# Fitting an antibody to a Burkholderia SnoaL-like protein

The surface this antibody covers is a stretch of β-strands and loops with a helix at one side, mixing hydrophobic patches with charges of both signs. It belongs to a SnoaL-like domain-containing protein from Burkholderia.

Target: MDREQRDEASRRWIQAAAQTPEAQALIALGWQVVSPYGYSHASGWTIERCKIDGEWRTLLWKGLHIYDRFPDPEAAATHHADLTLDRS

Starting antibody Fv: VH: EVQLVESGGGVVQPGGSLRLSCVASGFTFSDYGMNWVRQAPGKGLEWVAFVSHGSFFKYYAESVRGRFTISRDDSKNTVFLQMDSLRPEDTAIYYCAKSLGEGGFYAGSAAFDHWGQGTLVTVSS VL: QSALTQPASVSGSPGQSITISCTGTTSDVEYLDFVSWYQQHPGKAPKAIIFDVSKRPSGISNRFSGSKFGNTASLTISGLQAEDEADYYCAALGSSRRLLFGGGTKVTVL

Structure prediction before any mutation:
């Protein structure tokens, strides 16, 4: 698969992933889907989730550093929103 | 049974290039992140590079950033490492390693549940 | 690049317990809650023995256990056996989504 075909497949996959209920909840909170397991926000924060041994784990990143763990991406995004409301 | 088989190692002069391949079987290759980890003779392990599910993200050790490129071809169950501008300190056995968790890079990625046998890269004059 | 410090060697007699430490020593080490441990016999590829601090992959003896306190993770091998003689590495997540290995510990069975 050449570079152009790979890039198009990635765009299609992200668009499909954005249709999930979890992704829609995050989008409503201002996040963008950037991978099956990742979301980004204009503030420079990111959410990454992973499935290990059948269990999901969620990390909230402040730039290049881990901010904290959360049960799921919506909890992380809600906490981030609380932080930004305090500052705006 | 999960199997990872590296190939493409060899002897090359400083400034040269090599391309490593790792063919995977025994699991749904496209669901997992893949890694390269190297070990210089008589030395410890050093993580080199990661490519996520779908190639959405690629991460590199600072020592190789800008010189090495990781990629994957899910239709061939293969992960690659293109090594350019090779230096003597790149001399090592290079292992292909499967991330334990599905998908992208995550904190548990330090868990590499399956490793290949390694392929030797020697960079010398 | 070793932001994780391990002792160079640890030894013990058959049947004893030994512990290998893995300490974060730079700001590049972000999180030990995901620390993993690898065993490597001479001439062989590494094998995962612990992940998520204390969980064992299928097929790994319960003689291997992991724990964490503060900025130090520990691997304990109880009931030490000759086959446990190997090099052991910890790994953890560093900044910028880089993975870090400790320098390795040679375990000798006396």

Every structure and every effect on binding here comes from a model's assessment of the interface, not from measurement. Numbering runs sequentially along each chain. Binder residues are marked VH or VL, and unmarked residues are the target's. Each design modifies the baseline, the best design so far.

## 1. VL L32E

VL Leu32, in CDR-L1, has no steady target contact. What does glutamate do there?

Result: It comes out far ahead in the prediction and becomes the baseline. VL Glu32 makes no steady contact either, but hydrogen bonds appear from VH His53 to Ser35 and VH Glu102 to Tyr37, suggesting an indirect effect.

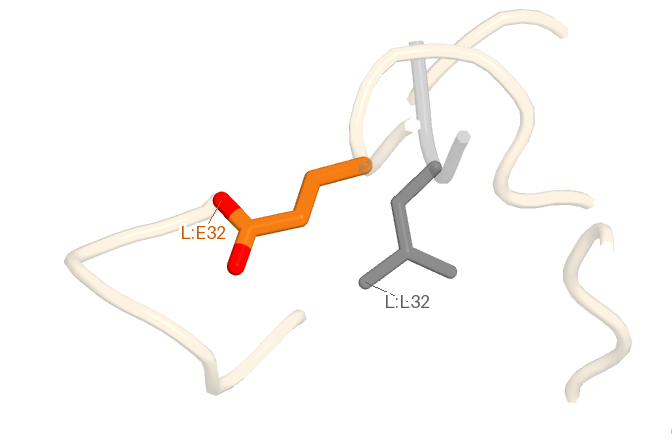
VL L32E, old side chain gray and new orange, with no target residue (blue in other close-ups) near enough to draw. Only one of the repeated predictions is pictured each time, with dashes for its possible hydrogen bonds; a bond that most other predictions lack is treated as absent in the text.

## 2. VH A107L

VH Ala107, in CDR-H3, also lacks a steady partner. Can leucine find one?

Result: The design ranks about level, so the baseline stays. VH Leu107 gains no lasting contact.

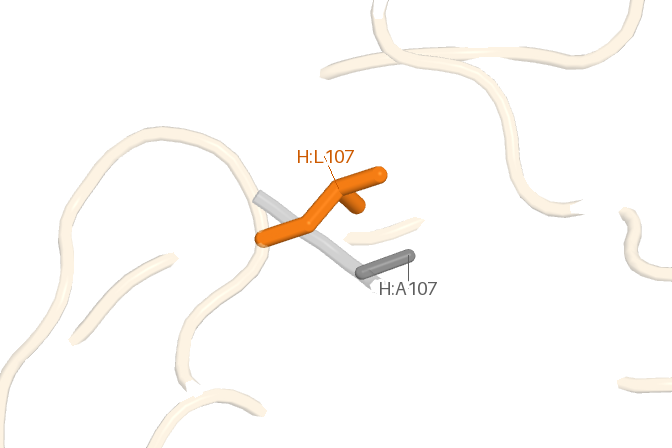
VH A107L, with no target residue in drawing range.

## 3. VL L93F

VL Leu93 rests against Ile66. How does an aromatic ring compare?

Result: It underperforms badly in silico. VL Phe93 adds Trp61, but both newly gained hydrogen bonds disappear, perhaps because its bulk shifts the binder.

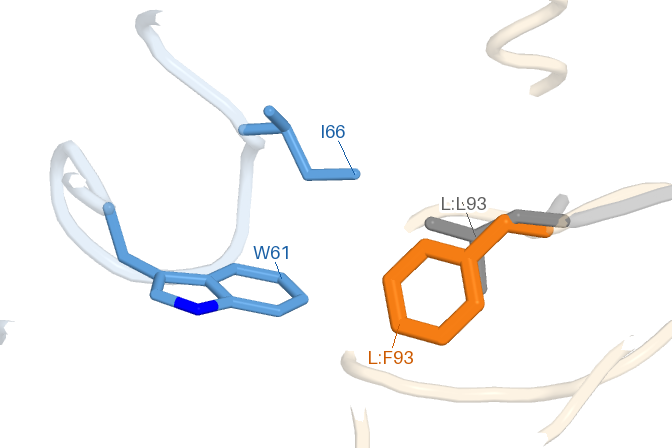
VL L93F with Trp61 and Ile66.

## 4. VH D31G + VH F105G + VL Y31R

VH Asp31 grazes Tyr37, and VL Tyr31 touches Ile66. VH Phe105 contacts Val34, Tyr37, Gly38 and Glu48, which its backbone also hydrogen-bonds. What if all three change?

Result: The trio ranks higher and is carried forward. VH Gly31 brushes Trp13, and VH Gly105 has no steady contact. VL Arg31 keeps Ile66 and forms a salt bridge with Asp68, though near the positive Arg69. This design alone cannot apportion credit.

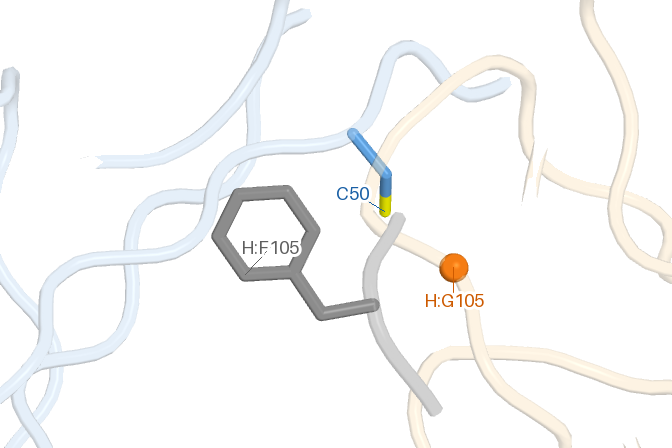
VH F105G with Cys50, the old binder overlaid on the new pose.

## 5. VH A107L

VH Ala107 still has no steady contact. Does leucine suit the new baseline?

Result: Binding is less likely, by the model. VH Leu107 reaches Glu48 and Trp61, but contacts elsewhere with Ile52 and Arg57 go, apparently a poor trade.

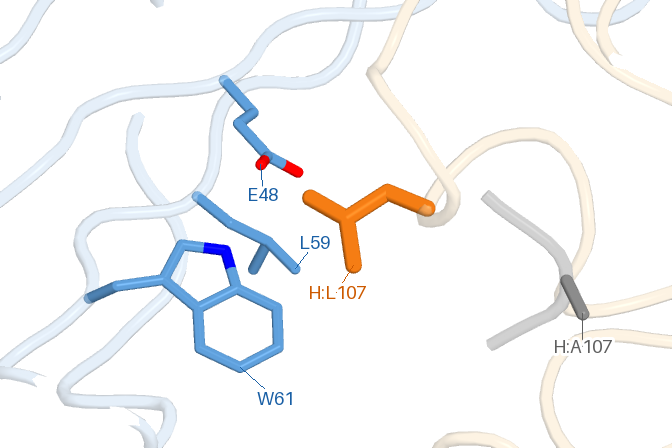
VH A107L with Glu48, Leu59 and Trp61, the old binder overlaid on the new pose.

## 6. VH E102P + VH Y106F + VL S96I

VH Glu102 hydrogen-bonds to Tyr37 and pairs backbones with Lys51. VH Tyr106 lies against Glu48 and Trp61, and VL Ser96 pairs backbones with Leu64. What do less polar replacements bring?

Result: The design falls far behind in the prediction, with no reliable pose to interpret. Proline lacks a backbone NH and might disrupt the Lys51 pairing, but no replacement is isolated.

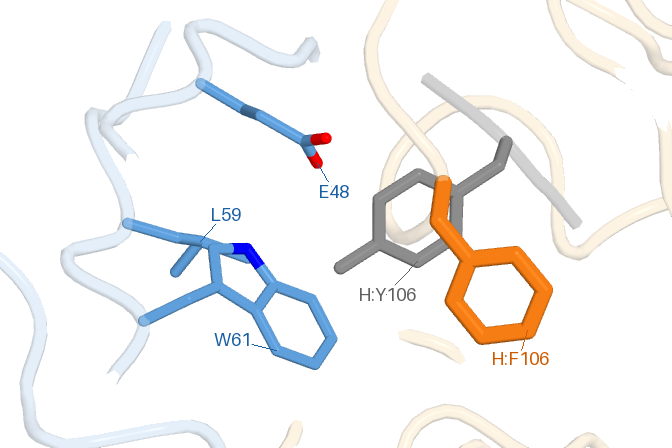
VH Y106F with Glu48, Leu59 and Trp61.

## 7. VH F56I

VH Phe56, in CDR-H2, nestles among Ser10, Trp13 and Ile14 of the helix, plus Ser35 and Pro36. Can isoleucine fill that space?

Result: It ranks far lower. VH Ile56 only skims Val34 and Ser35, suggesting that the site needs a broad ring as well as hydrophobicity.

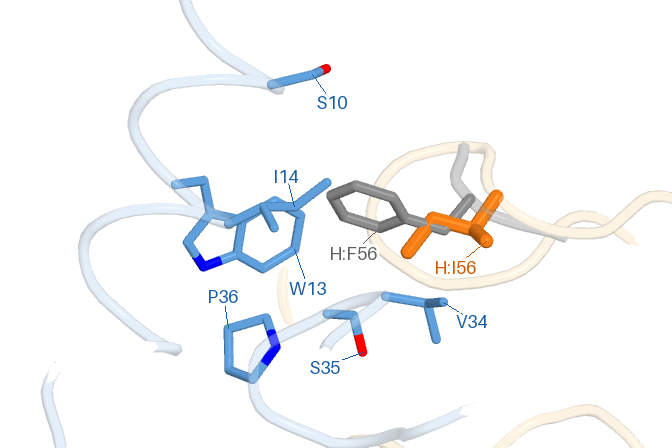
VH F56I with Ser10, Trp13, Ile14, Val34, Ser35 and Pro36.

## 8. VL R97H

VL Arg97, in CDR-L3, hydrogen-bonds to Thr46, forms a salt bridge with Glu48 and leans on Trp61. How does histidine fare?

Result: It outperforms the baseline in silico and is kept. VL His97 retains only Trp61. A compact ring may suit that aromatic neighbor, though the contacts don't explain the gain.

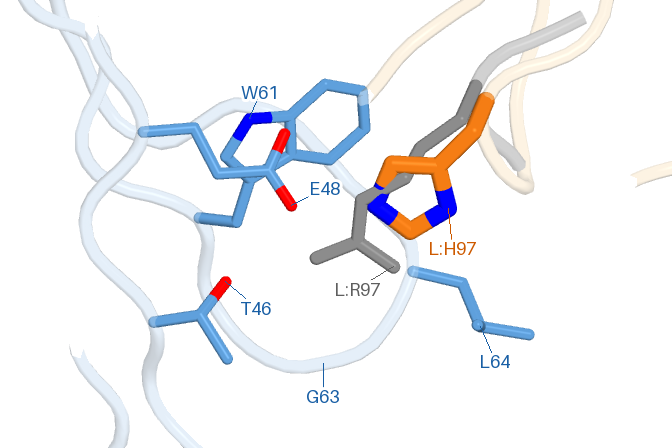
VL R97H with Thr46, Glu48 and Trp61.

## 9. VH A107L

VH Ala107 remains unpartnered. What does leucine do with VL His97 present?

Result: The prediction puts it behind. VH Leu107 merely grazes Glu48, while VH Tyr106 loses Glu48 and Leu59, possibly through crowding.

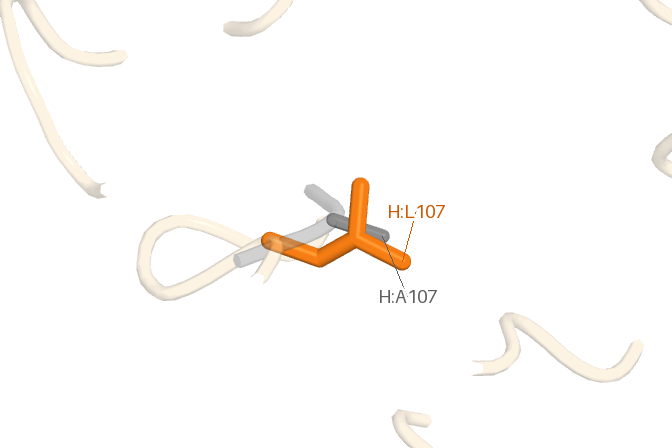
VH A107L, with no target residue near enough to show.

## 10. VH G31D

VH Gly31, in CDR-H1, now brushes Tyr37. What if aspartate returns?

Result: The design is far less likely to bind, by the model. VH Asp31 finds no steady partner, and the Ser35 and Tyr37 hydrogen bonds vanish. This suggests that the glycine contributes to design 4's gain.

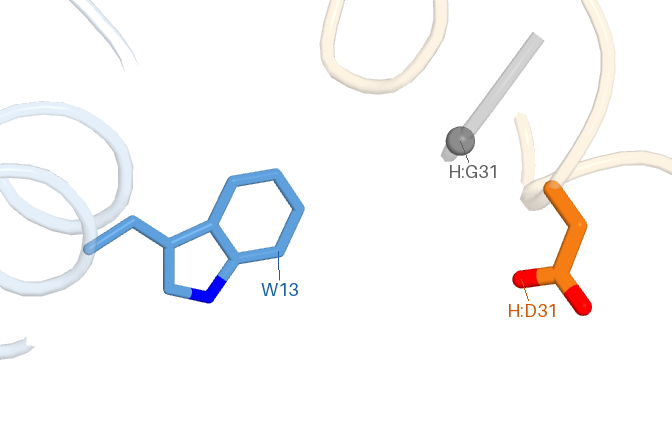
VH G31D with Trp13.

## 11. VH F56R

VH Phe56 spans the helix, Ser35 and Pro36. Can arginine take its place?

Result: It underperforms heavily in silico. VH Arg56 leaves the helix for Val34 and a salt bridge with Glu48, which apparently cannot repay the lost packing.

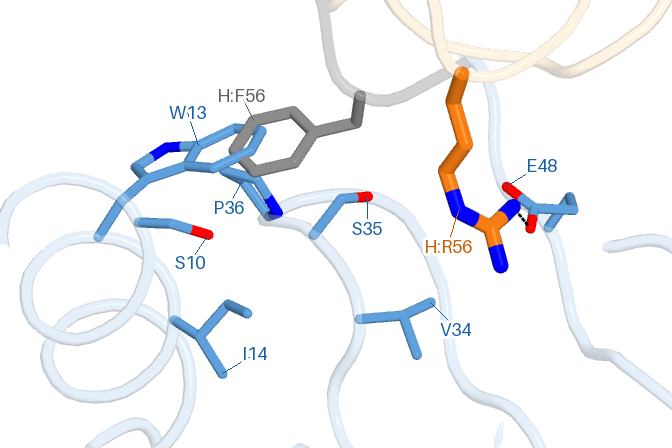
VH F56R with Trp13, Ile14, Val34, Ser35 and Glu48.

## 12. VH G31D + VH S55G + VL H97R

VH Gly31 skims Tyr37, VH Ser55 has no steady contact, and VL His97 touches Trp61. How do two reversions and a new glycine combine?

Result: They rank far lower. VL Arg97 regains Thr46 and Glu48, neither VH replacement holds the target, and VH His53 loses Ser35. Both reversions are disfavored separately, so VH Gly55's effect is unknown.

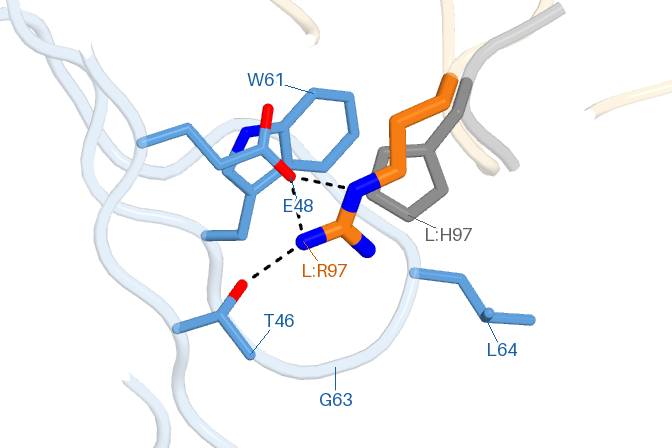
VL H97R with Thr46, Glu48 and Trp61.

## 13. VH G105F + VH A111Y + VL H97K

VH Gly105 grazes Glu48, VH Ala111 lacks a steady partner, and VL His97 meets Trp61. What do longer side chains offer?

Result: The design comes out far behind in the prediction. VH Phe105 and VL Lys97 both touch Trp61, the lysine pairs with Glu48, and VH Tyr111 reaches Ile52. These added contacts leave the drop unexplained.

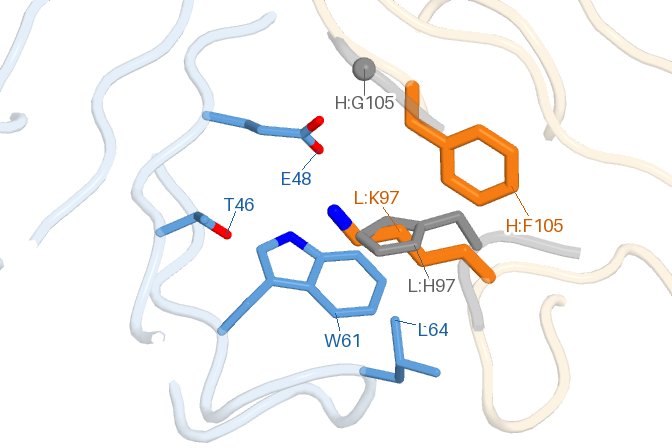
VL H97K + VH G105F with Thr46, Glu48, Trp61 and Leu64.

## 14. VH G105E

VH Gly105 only brushes Glu48. How does glutamate fit?

Result: By the model, binding is much less likely. VH Glu105 hydrogen-bonds to Ser35 and the Gly38 backbone, while VH His53 and VH Phe57 lose Ser35. It may displace them, and it also presses an acid against Glu48.

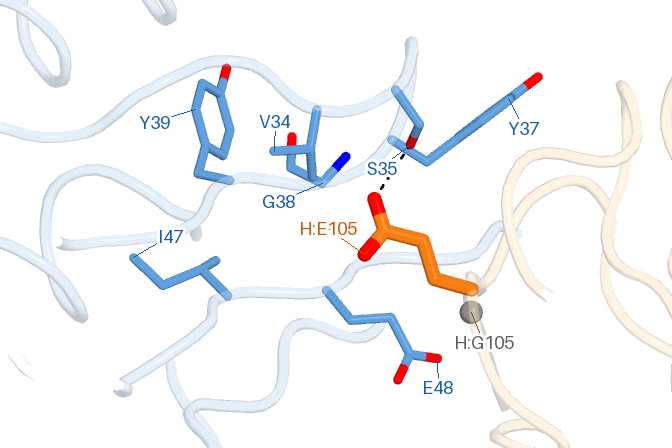
VH G105E with Ser35, Gly38 and Glu48.

## 15. VH F56M + VL F51Y + VL D52N

VH Phe56 sits against the helix, framework residue VL Phe51 grazes Ile52 and Asp53, and VL Asp52 forms a salt bridge with Arg57. What follows from replacing them together?

Result: The combination ranks far lower. VL Tyr51 hydrogen-bonds to Asp53, but VH Met56 keeps only Ser35 and VL Asn52 loses the salt bridge. Either loss could matter.

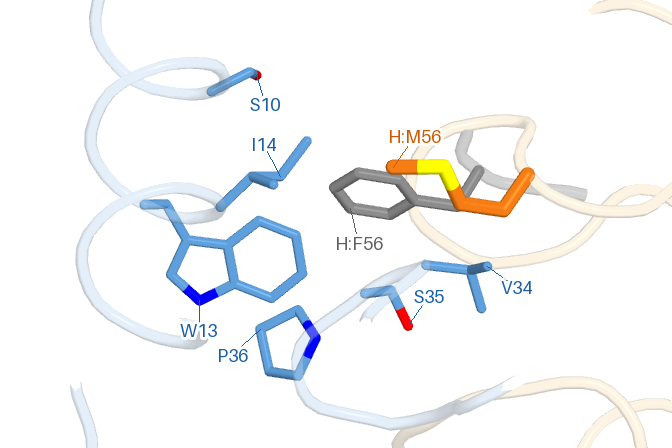
VH F56M with Ser10, Trp13, Ile14, Ser35 and Pro36.

## 16. VL S96E

VL Ser96 touches Leu64 and pairs with its backbone. Does a charge change things?

Result: The design greatly underperforms in silico. VL Glu96 keeps both interactions, so local contacts give no explanation, though the Ser35 and Tyr37 hydrogen bonds are lost elsewhere.

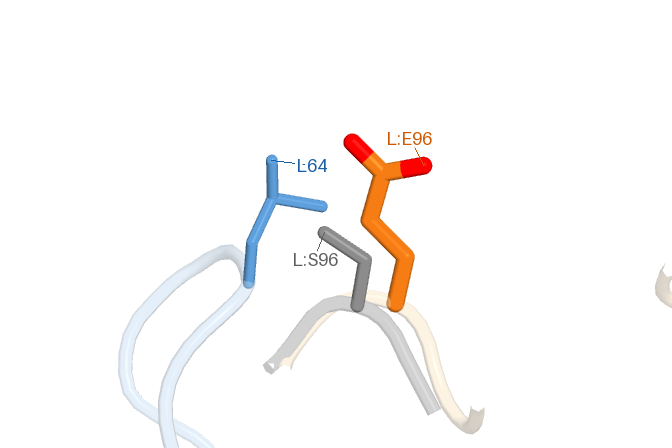
VL S96E with Leu64.

## 17. VH F56T + VH G101V + VL H97A

VH Phe56 covers the helix patch, VH Gly101 skims Lys51 and Ile52, and VL His97 rests on Trp61. What does redistributing their bulk do?

Result: It lands far behind in the prediction. VH Val101 gains Cys50 and Ile52, while VH Thr56 moves to Val34 and VL Ala97 to Leu64. Losing both rings plausibly outweighs the new packing.

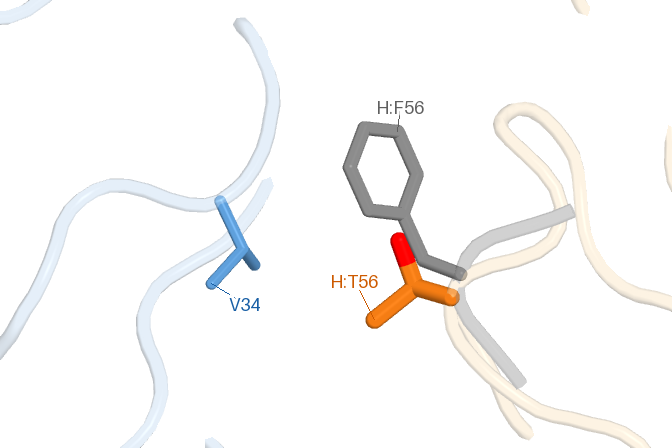
VH F56T with Val34, the old binder overlaid on the new pose.

## 18. VL D33G

VL Asp33, in CDR-L1, forms a salt bridge with Arg69. How does glycine compare?

Result: It ranks far lower. VL Gly33 hardly reaches Arg69, and the Ser35 and Tyr37 hydrogen bonds go too. The charge pair may steady the whole pose.

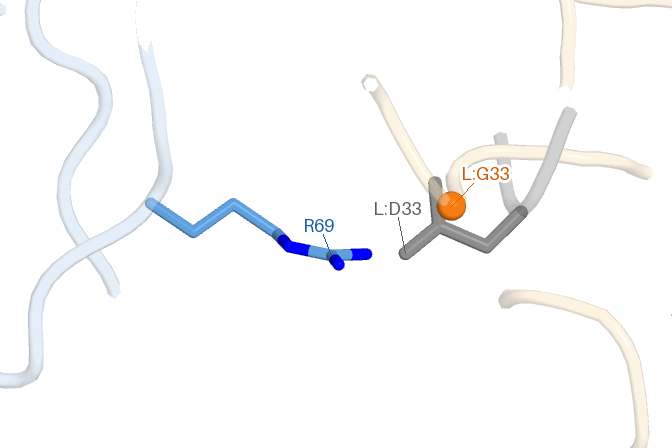
VL D33G with Arg69.

## What this target wants

The best overall is design 8, carrying VH D31G + VH F105G + VL Y31R + VL L32E + VL R97H. It ranks far above the start, with a confidently predicted interface.

Final design: VH: EVQLVESGGGVVQPGGSLRLSCVASGFTFSGYGMNWVRQAPGKGLEWVAFVSHGSFFKYYAESVRGRFTISRDDSKNTVFLQMDSLRPEDTAIYYCAKSLGEGGGYAGSAAFDHWGQGTLVTVSS VL: QSALTQPASVSGSPGQSITISCTGTTSDVEREDFVSWYQQHPGKAPKAIIFDVSKRPSGISNRFSGSKFGNTASLTISGLQAEDEADYYCAALGSSHRLLFGGGTKVTVL

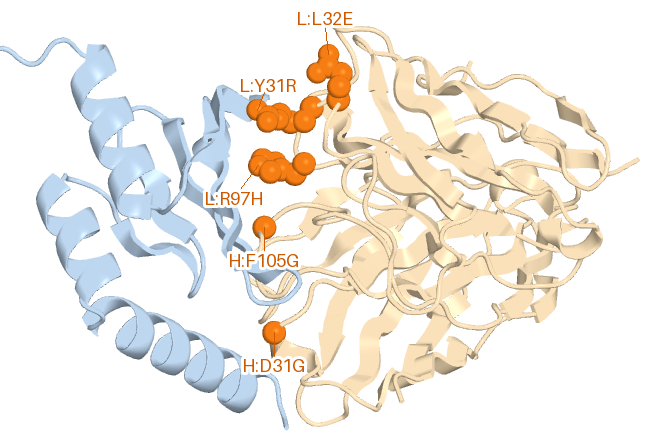
The final complex, target pale blue and binder pale orange, with side chains changed from the start as orange spheres.

On VH, the predictions favor phenylalanine at 56 against the helix, with hydrogen bonds from VH His53 to Ser35 and VH Glu102 to Tyr37. VH Tyr106 covers Glu48, Leu59 and Trp61, while VH positions 31, 105 and 107 do best small.

On VL, they favor leucine at 93 and histidine at 97 beside Trp61, serine at 96 against Leu64, glutamate at 32, and aspartate at 33 facing Arg69. The best design also pairs VL Asp52 with Arg57 and VL Arg31 with Asp68, though neither is tested alone.

The predictions disfavor removing the VH Phe56 ring, placing acids at VH 31, VH 105 or VL 96, and adding contacts at the expense of those around Ser35 and Tyr37.